Amino acid replacements in a minibinder against an Oligoflexus SRPBCC domain protein

The target was an SRPBCC domain-containing protein from Oligoflexus.

Target sequence: MVMPSMFQAEVQDSLVIQASKRQVFNTLLQWSTFPEWNPYITRIDGKPEVGQDINVVFFMGMGPRMPLRCKVLTADAQKTTLSWEYKAPLPWLYTAQHSFVIQEIHPGQCQITQKEAMQGLFACRLLGFLHGILRKRFQLMHAALRKQVKRSAA

Starting binder sequence: DYYLRRAERRVRRVRRRLRRRSGAALREHDRLVRRVRRAGDEGDDDELNRILDEVTSFSFILDFIAKVGDIELAVDAIVAVIELIIGVQYARQ

Structure prediction before any mutation:
């Protein structure tokens, strides 16, 4: 059954990085370094393996850290994709998929796209309020990732 | 300040709808809103997080839906509390 658009919403941001997709993907998987450089996803506990339960900690720019228990959906080194899913205790109220896709534009240059797709009764209501906040958090994370990729390559 | 003003408008609209529907739901919603405002004024992020955990919990949501007698209105009211939590946090920036 196709879910009506009033129960679905998404937000995304992209950034071109002057690095190979493998360099960017490897940096993105170094979860132990996130507290040092990542202004949005400040911590991930767990393993980047399909089906694994992980704890992802988000910072919205102020206020408390927001830990979410998620399950890894994809972690594919060849396709350079990483994604996980959050299900609220009442999933028909809110579920979300958080994804990173890194695509090569040409050698030494790639584009990372971060997306959150949301479903449920809360999705459209919350996203109408949160869209700008989330997009700004994605932009800040992408800028920090670009810097971290450069630092790691040096 | 933008997010706080927007959240406050949503709270006012929802409050009017709740008043016409259920006095018990209105009282509960008002209690939550007052807690959020106090925590925002005091800079008490731990309390804001506790309120967020409460209003997103299974038992609270089901109980609140029952109090309101209308799923859509109950969800709107809960979302208004969440938006107010975010709004008071942003207003301190």
């Amino acid at each position: 059954m196709v879910m009506p658009s009033m129960f679905q919403a998404e937000v995304q941001d992209s950034l071109v990085i002057q690095a190979s997709k493998r360099q960017v993907f490897n940096t993105l998987l170094q979860w132990s370094t996130f507290p040092e450089w990542n202004p949005y996803i400040t911590r991930i506990d767990g393993k980047p393996e399909v089906g694994q339960d992980i704890n992802v900690v988000f910072f919205m720019g102020m206020g408390p850290r927001m830990p979410l228990r998620c399950k890894v959906l994809t972690a594919d080194a060849q396709k350079t994709t990483l994604s996980w899913e959050y299900k609220a205790p009442l999933p028909w109220l809110y579920t979300a998929q958080h994804s990173f896709v890194i695509q090569e534009i040409h050698p030494g240059q790639c584009q990372i796209t971060q997306k959150e797709a949301m479903q449920g009764l809360f999705a459209c209501r919350l996203l109408g309020f949160l869209h700008g906040i989330l997009r700004k958090r994605f932009q800040l994370m992408h800028a920090a990732l670009r810097k971290q990729v450069k630092r790691s390559a040096a | 300040d933008y997010y706080l003003r927007r959240a406050e408008r949503r709270v006012r609209r929802v409050r009017r709808r709740l008043r016409r529907r259920s006095g018990a739901a209105l009282r509960e919603h008002d209690r939550l809103v007052r807690r959020v405002r106090r925590a925002g004024d005091e800079g008490d992020d731990d309390e804001l997080n506790r309120i967020l955990d409460e209003v997103t919990s299974f038992s609270f949501i089901l109980d609140f839906i029952a109090k309101v007698g209308d799923i859509e209105l109950a969800v709107d009211a809960i979302v208004a509390v969440i938006e107010l939590i975010i709004g008071v946090q942003y207003a301190r920036q």

All structures and outcomes here came from computational prediction, and none was measured in an experiment.

The first mutant combined p.Tyr3Ser and p.Ile86Lys. Tyr3, in the binder's first helix, had rested against target Phe129 and Ile133, and Ile86, in its fifth, against Phe129. The pair was predicted to impair binding, and the starting design remained the parent. The model could not place this mutant reliably. Both replacements probably removed nonpolar cover from Phe129, though their effects could not be separated.

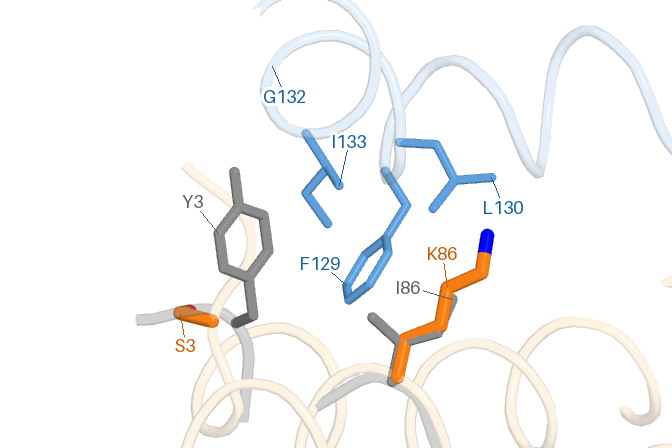
The p.Tyr3Ser and p.Ile86Lys mutant laid onto the parent's pose near target Phe129, Leu130, Gly132 and Ile133, with old side chains gray, new ones orange and target residues blue. Each close-up shows one of several predicted models, with close polar atoms joined by dashes; some don't hold up in repeat predictions, and the text doesn't count them.

Next, p.Tyr3Trp alone enlarged the ring lying on target Phe129 and Ile133. By the model, this mutant was less likely to bind, and it was dropped. No dependable pose emerged. Aromatic character was apparently not enough, perhaps because the indole fitted the target helix poorly.

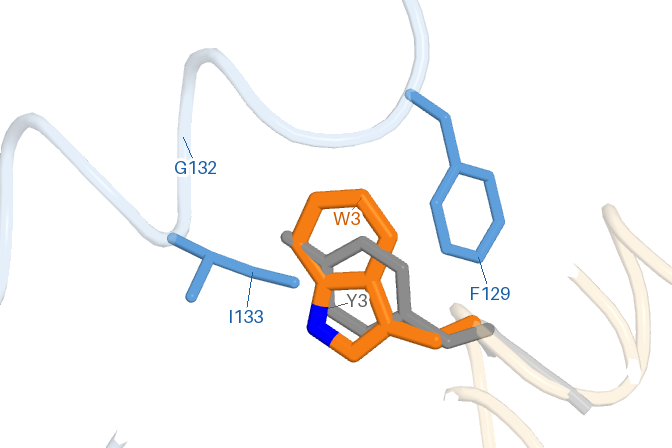
The p.Tyr3Trp replacement with target Phe129, Gly132 and Ile133.

In the fifth helix, p.Glu83Val replaced an acid that had packed against target Phe129. Binding was predicted to improve, and this became the parent. Valine kept that contact, while binder Arg6 and Arg10 gained hydrogen bonds to the backbone of target Phe129 and Arg125, respectively, and binder Ile78 reached target Phe122. A small nonpolar group probably suited the phenyl ring better than a carboxylate, which is costly to strip of water.

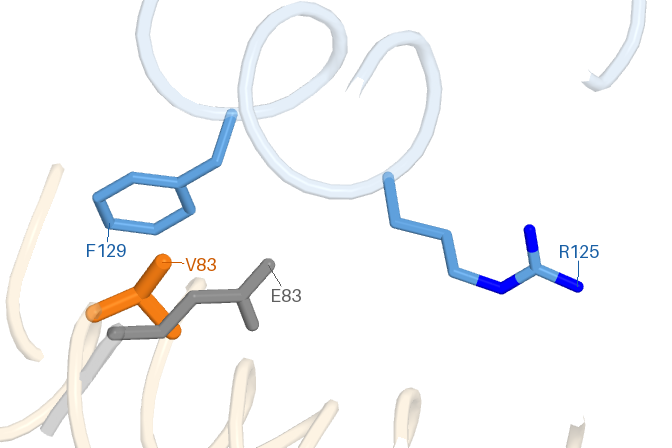
The p.Glu83Val replacement with target Arg125 and Phe129.

Binder Glu72, earlier in the same helix, had formed a salt bridge with target Arg125. With p.Glu72Phe, the design was more likely to bind, by the model, and the replacement was carried forward. The ring settled against target loop residues Phe7 and Leu121, although binder Gln89 left target Met62. Covering this hydrophobic patch seemed to be worth more than the ion pair.

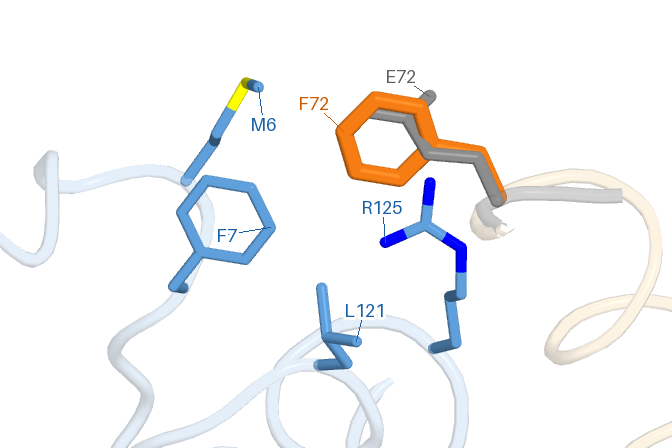
The p.Glu72Phe replacement with target Met6, Phe7, Leu121 and Arg125.

One turn along, p.Asp76Val removed another acid paired with target Arg125. This was predicted to impair binding severely, so Asp76 stayed. The model found no convincing arrangement of the complex. With Glu72 already gone, the arginine had probably lost its remaining charge partner.

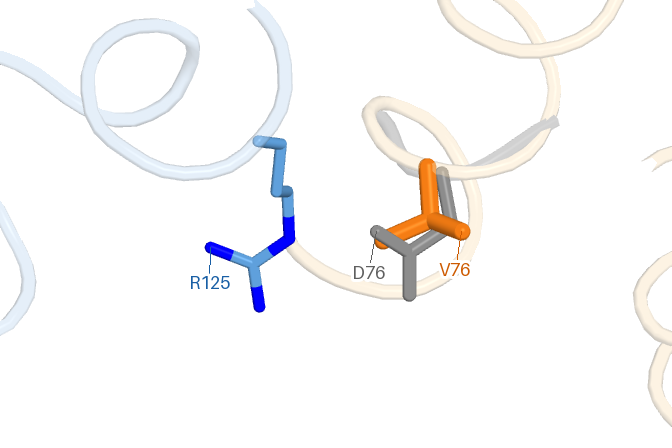
The p.Asp76Val mutant laid onto the parent's pose, with target Arg125.

The following mutant joined the reversion p.Val83Glu to p.Tyr90Phe. Binder Val83 had touched target Phe129, and binder Tyr90 had touched Met62 and Ile133. The model made it much less likely to bind, and the parent was kept. Its pose was uncertain. Restoring the acid presumably undid the earlier gain, but loss of the tyrosine hydroxyl may also have mattered.

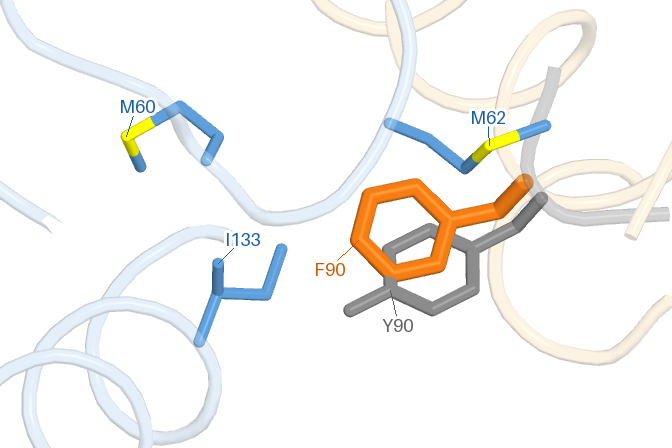
The p.Tyr90Phe replacement with target Met60, Met62 and Ile133.

Binder Val75 sat among target Leu121, Phe122 and Arg125, and p.Val75Trp put a far larger group there. A steep loss of binding was predicted, and valine was retained. No reliable pose was obtained, plausibly because the fifth helix lay too close to the target to admit an indole.

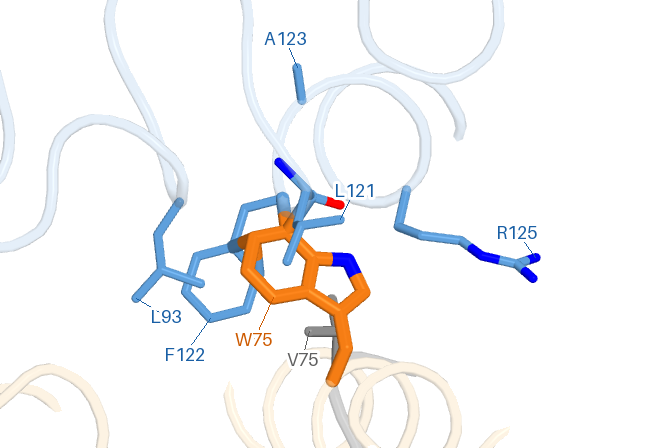
The p.Val75Trp replacement with target Leu93, Leu121, Phe122, Ala123 and Arg125.

Then p.Phe58Val, p.Phe72Leu, p.Val79Ile and p.Tyr90Leu came together. Phe58, in the binder's fourth helix, had contacted target Leu90. In the fifth, Phe72 had contacted target Phe7 and Leu121, Val79 had met Phe122 and Arg125, and Tyr90 had met Met62 and Ile133. The set was predicted to improve binding and was adopted whole.

Val58 now reached target Pro89 as well as Leu90, and Ile79 added target Leu126. Leu72 only grazed Leu121 and Arg125, and binder Leu90 kept just Met62, while binder Ile71 and Ile78 lost their packing on target Leu121 and Phe122. Aliphatic side chains may have fitted more snugly overall, but no single replacement could be credited.

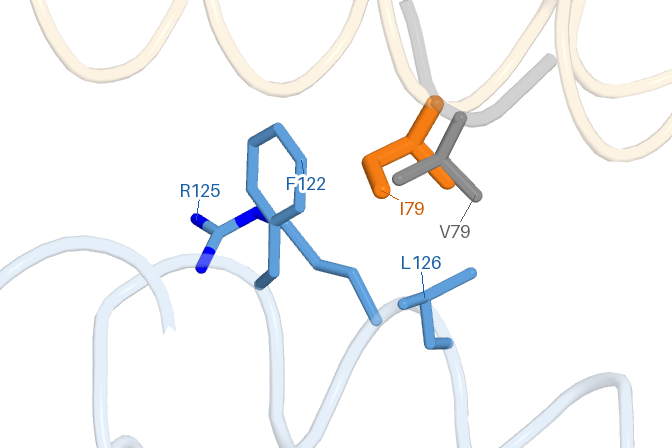
The p.Val79Ile replacement with target Phe122, Arg125 and Leu126.

Both p.Val75Pro and p.Val83Asp altered the fifth helix, where Val75 lay on target Leu121 and Phe122, and Val83 on Phe129. By the model, the mutant was far less likely to bind, and it was discarded. It had no well-defined pose. Proline could have distorted the helix, and aspartate brought charge back beside Phe129; either might have sufficed.

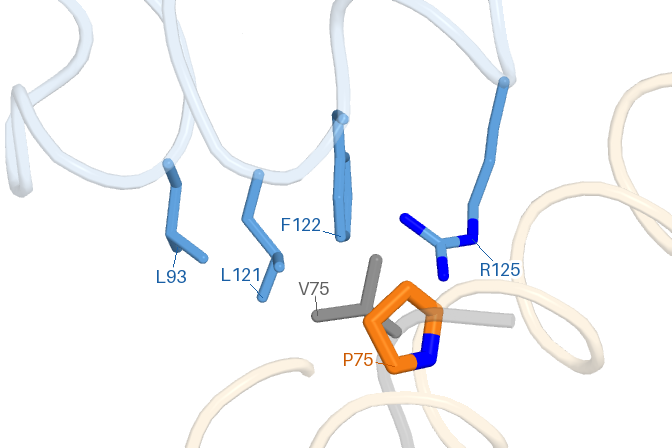
The p.Val75Pro replacement with target Leu93, Leu121, Phe122 and Arg125.

Another mutant paired p.Tyr3His with p.Ile78Phe. Binder Tyr3 had spanned target Phe129 and Ile133, whereas Ile78 had only brushed Phe122. Together they were predicted to impair binding greatly, leaving the parent unchanged. His3 held Ile133 but not Phe129, and Phe78 packed on Phe122. Binder Ile61 and Gln89 gained target Leu90 and Pro64, respectively, and binder Ile86 lost Met62. Uncovering Phe129 was a plausible cause, although the bulkier Phe78 might also have shifted the fit.

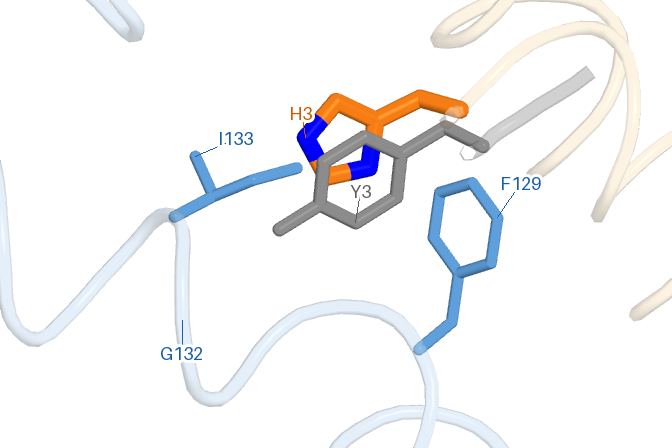
The p.Tyr3His replacement with target Phe129, Gly132 and Ile133.

The replacements p.Asn49Asp and p.Val83Leu involved a third-helix residue touching target Pro64 and the valine on target Phe129. This mutant was less likely to bind, by the model, and was set aside. Both contacts survived, and binder Ile86 traded target Met62 for Leu130, but binder Arg10 lost its hydrogen bond to the Arg125 backbone. The longer leucine may have nudged the helices apart, or the new charge may have been unwelcome beside Pro64.

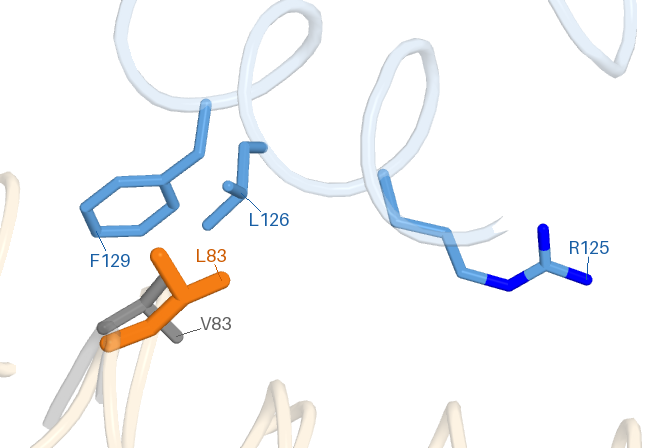
The p.Val83Leu replacement with target Arg125, Leu126 and Phe129.

In the binder's second helix, p.Gly40Ala changed a residue with no persistent target contact. Predicted binding was essentially unchanged, and glycine was kept. Ala40 also stayed clear of the target, though binder Ile86 picked up target Leu130. Alanine generally favors helices, but that brought no evident benefit here.

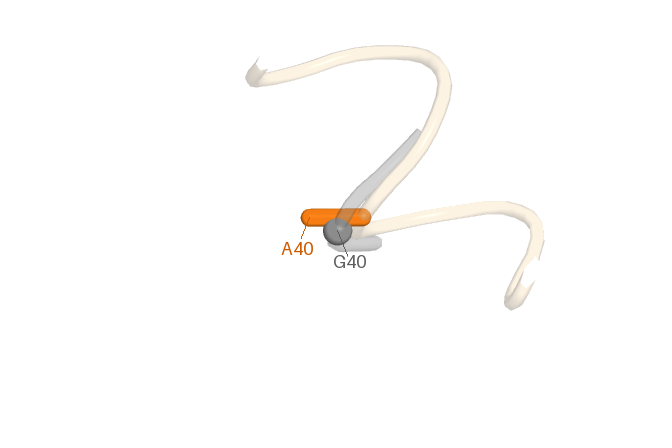
The p.Gly40Ala replacement, with no target residue near enough to be drawn.

Neither binder Thr56, in the third helix, nor Lys67, in the fourth, had touched the target consistently when p.Thr56Leu and p.Lys67Glu were introduced. The prediction was for improved binding, and this mutant became the parent. Leu56 just reached target Phe122 and Glu67 made no lasting contact, but binder Ile61 gained target Leu90 and binder Ile65 gained Trp92. The benefit may have come indirectly, through better seating of the fourth helix, and could not be assigned to either replacement.

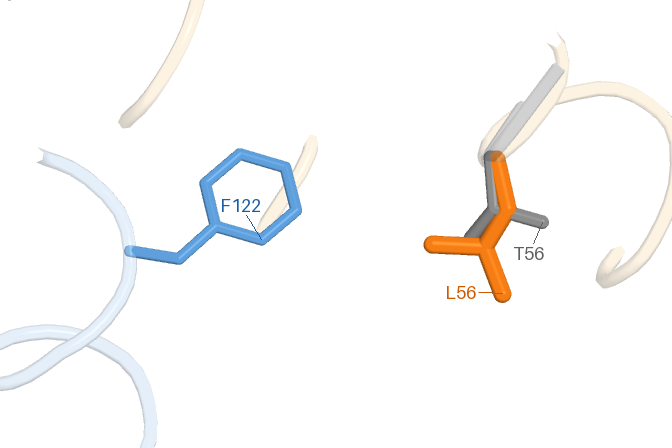
The p.Thr56Leu replacement with target Phe122.

Back in the first helix, p.Ala7Lys lengthened a side chain that lay directly on target Phe129. The model made this mutant much less likely to bind, so alanine remained. The complex could not be placed with confidence. A space suited to a methyl group probably could not take a long, charged chain.

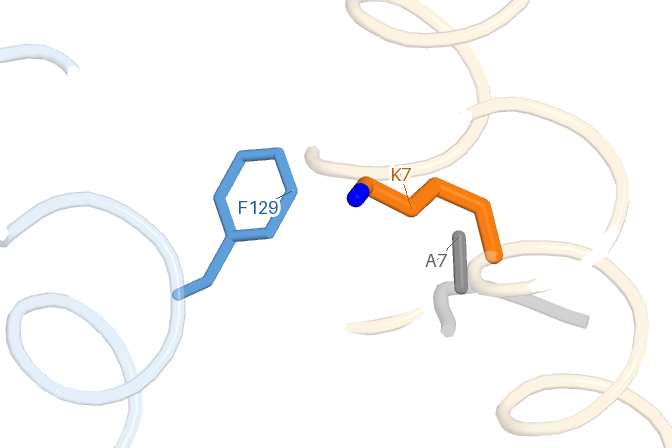
The p.Ala7Lys replacement with target Phe129.

With p.Tyr3Asn and p.Leu56Phe, the binder changed at the tyrosine on target Phe129 and Ile133 and at the leucine skimming Phe122. These were predicted to impair binding and were not kept. Asn3 retained only Ile133. Phe56 packed on Phe122 and binder Leu90 reached Ile133, but binder Arg6 lost its hydrogen bond to the Gly128 backbone, Ile65 left target Trp92, and Ile86 left Met62. As with histidine, less cover on Phe129 was a likely contributor, though Phe56 could have shared the blame.

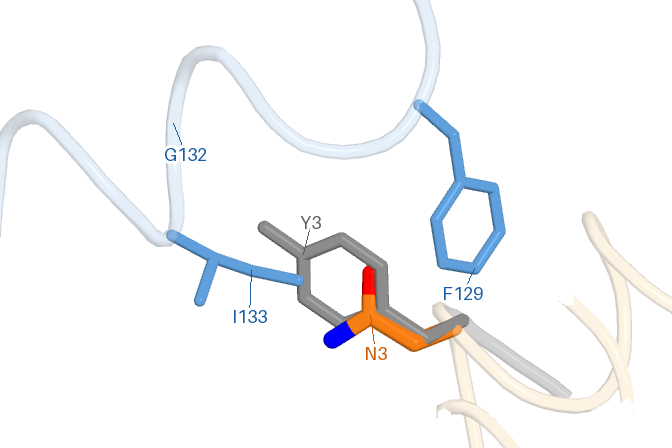
The p.Tyr3Asn replacement with target Phe129, Gly132 and Ile133.

The replacement p.Leu72Asp put an acid where the binder had lightly touched target Phe7, Leu121 and Arg125. Binding was predicted to suffer badly, and leucine stayed. Asp72 did form a salt bridge with Arg125, and binder Val75 gained contact with that arginine, while binder Ile65 lost target Trp92. As the earlier glutamate had suggested, an ion pair apparently could not make up for placing charge beside Phe7 and Leu121.

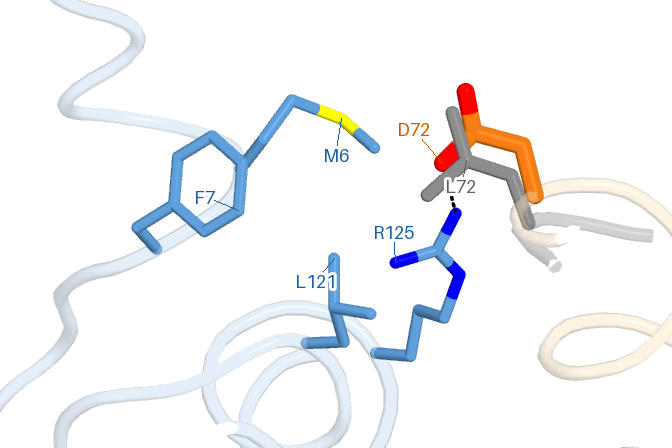
The p.Leu72Asp replacement with target Met6, Phe7, Leu121 and Arg125.

The best design overall carried p.Thr56Leu, p.Phe58Val, p.Lys67Glu, p.Glu72Leu, p.Val79Ile, p.Glu83Val and p.Tyr90Leu. By the model, it was far more likely to bind than the starting design, and its interface was confidently predicted.

Final binder sequence: DYYLRRAERRVRRVRRRLRRRSGAALREHDRLVRRVRRAGDEGDDDELNRILDEVLSVSFILDFIAEVGDILLAVDAIIAVIVLIIGVQLARQ

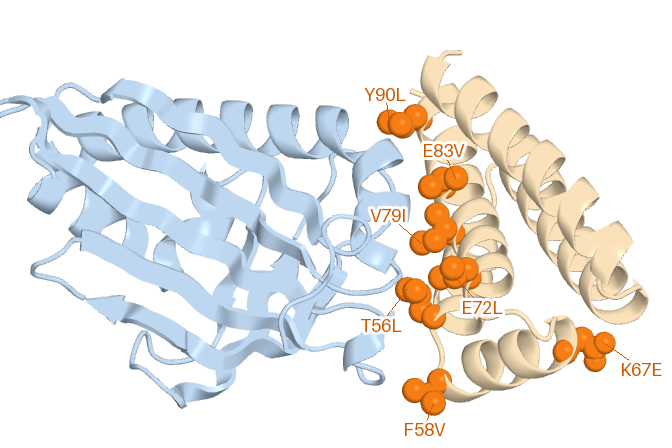
The final complex, with the target pale blue, the binder pale orange and side chains that differ from the start as orange spheres.

For this target, the predictions favored a closely fitted, mostly nonpolar face. Target Phe129 was surrounded by binder Tyr3, Arg6, Ala7, Val83 and Ile86, with tyrosine preferred at 3, a small side chain at 7 and valine over glutamate at 83. Binder Val75 and Ile79 supplied compact aliphatic groups for the patch formed by target Leu121, Phe122 and Leu126, and position 72 did better when nonpolar. Binder Val58, Ile61, Leu62 and Ile65 covered target Pro89, Leu90, Trp92 and Leu93, while the binder's C-terminal end lay on Met62, although these residues were not tested singly.

Among polar contacts, the predictions favored keeping binder Asp76 paired with target Arg125, and the best design also had binder Arg6 and Arg10 hydrogen bonded to the backbone of that target helix. They argued against acids at binder positions 72 and 83, tryptophan at 3 or 75 and lysine at 7. Smaller polar residues at 3, lysine at 86 and proline at 75 also looked unfavorable, but each was seen only alongside another replacement.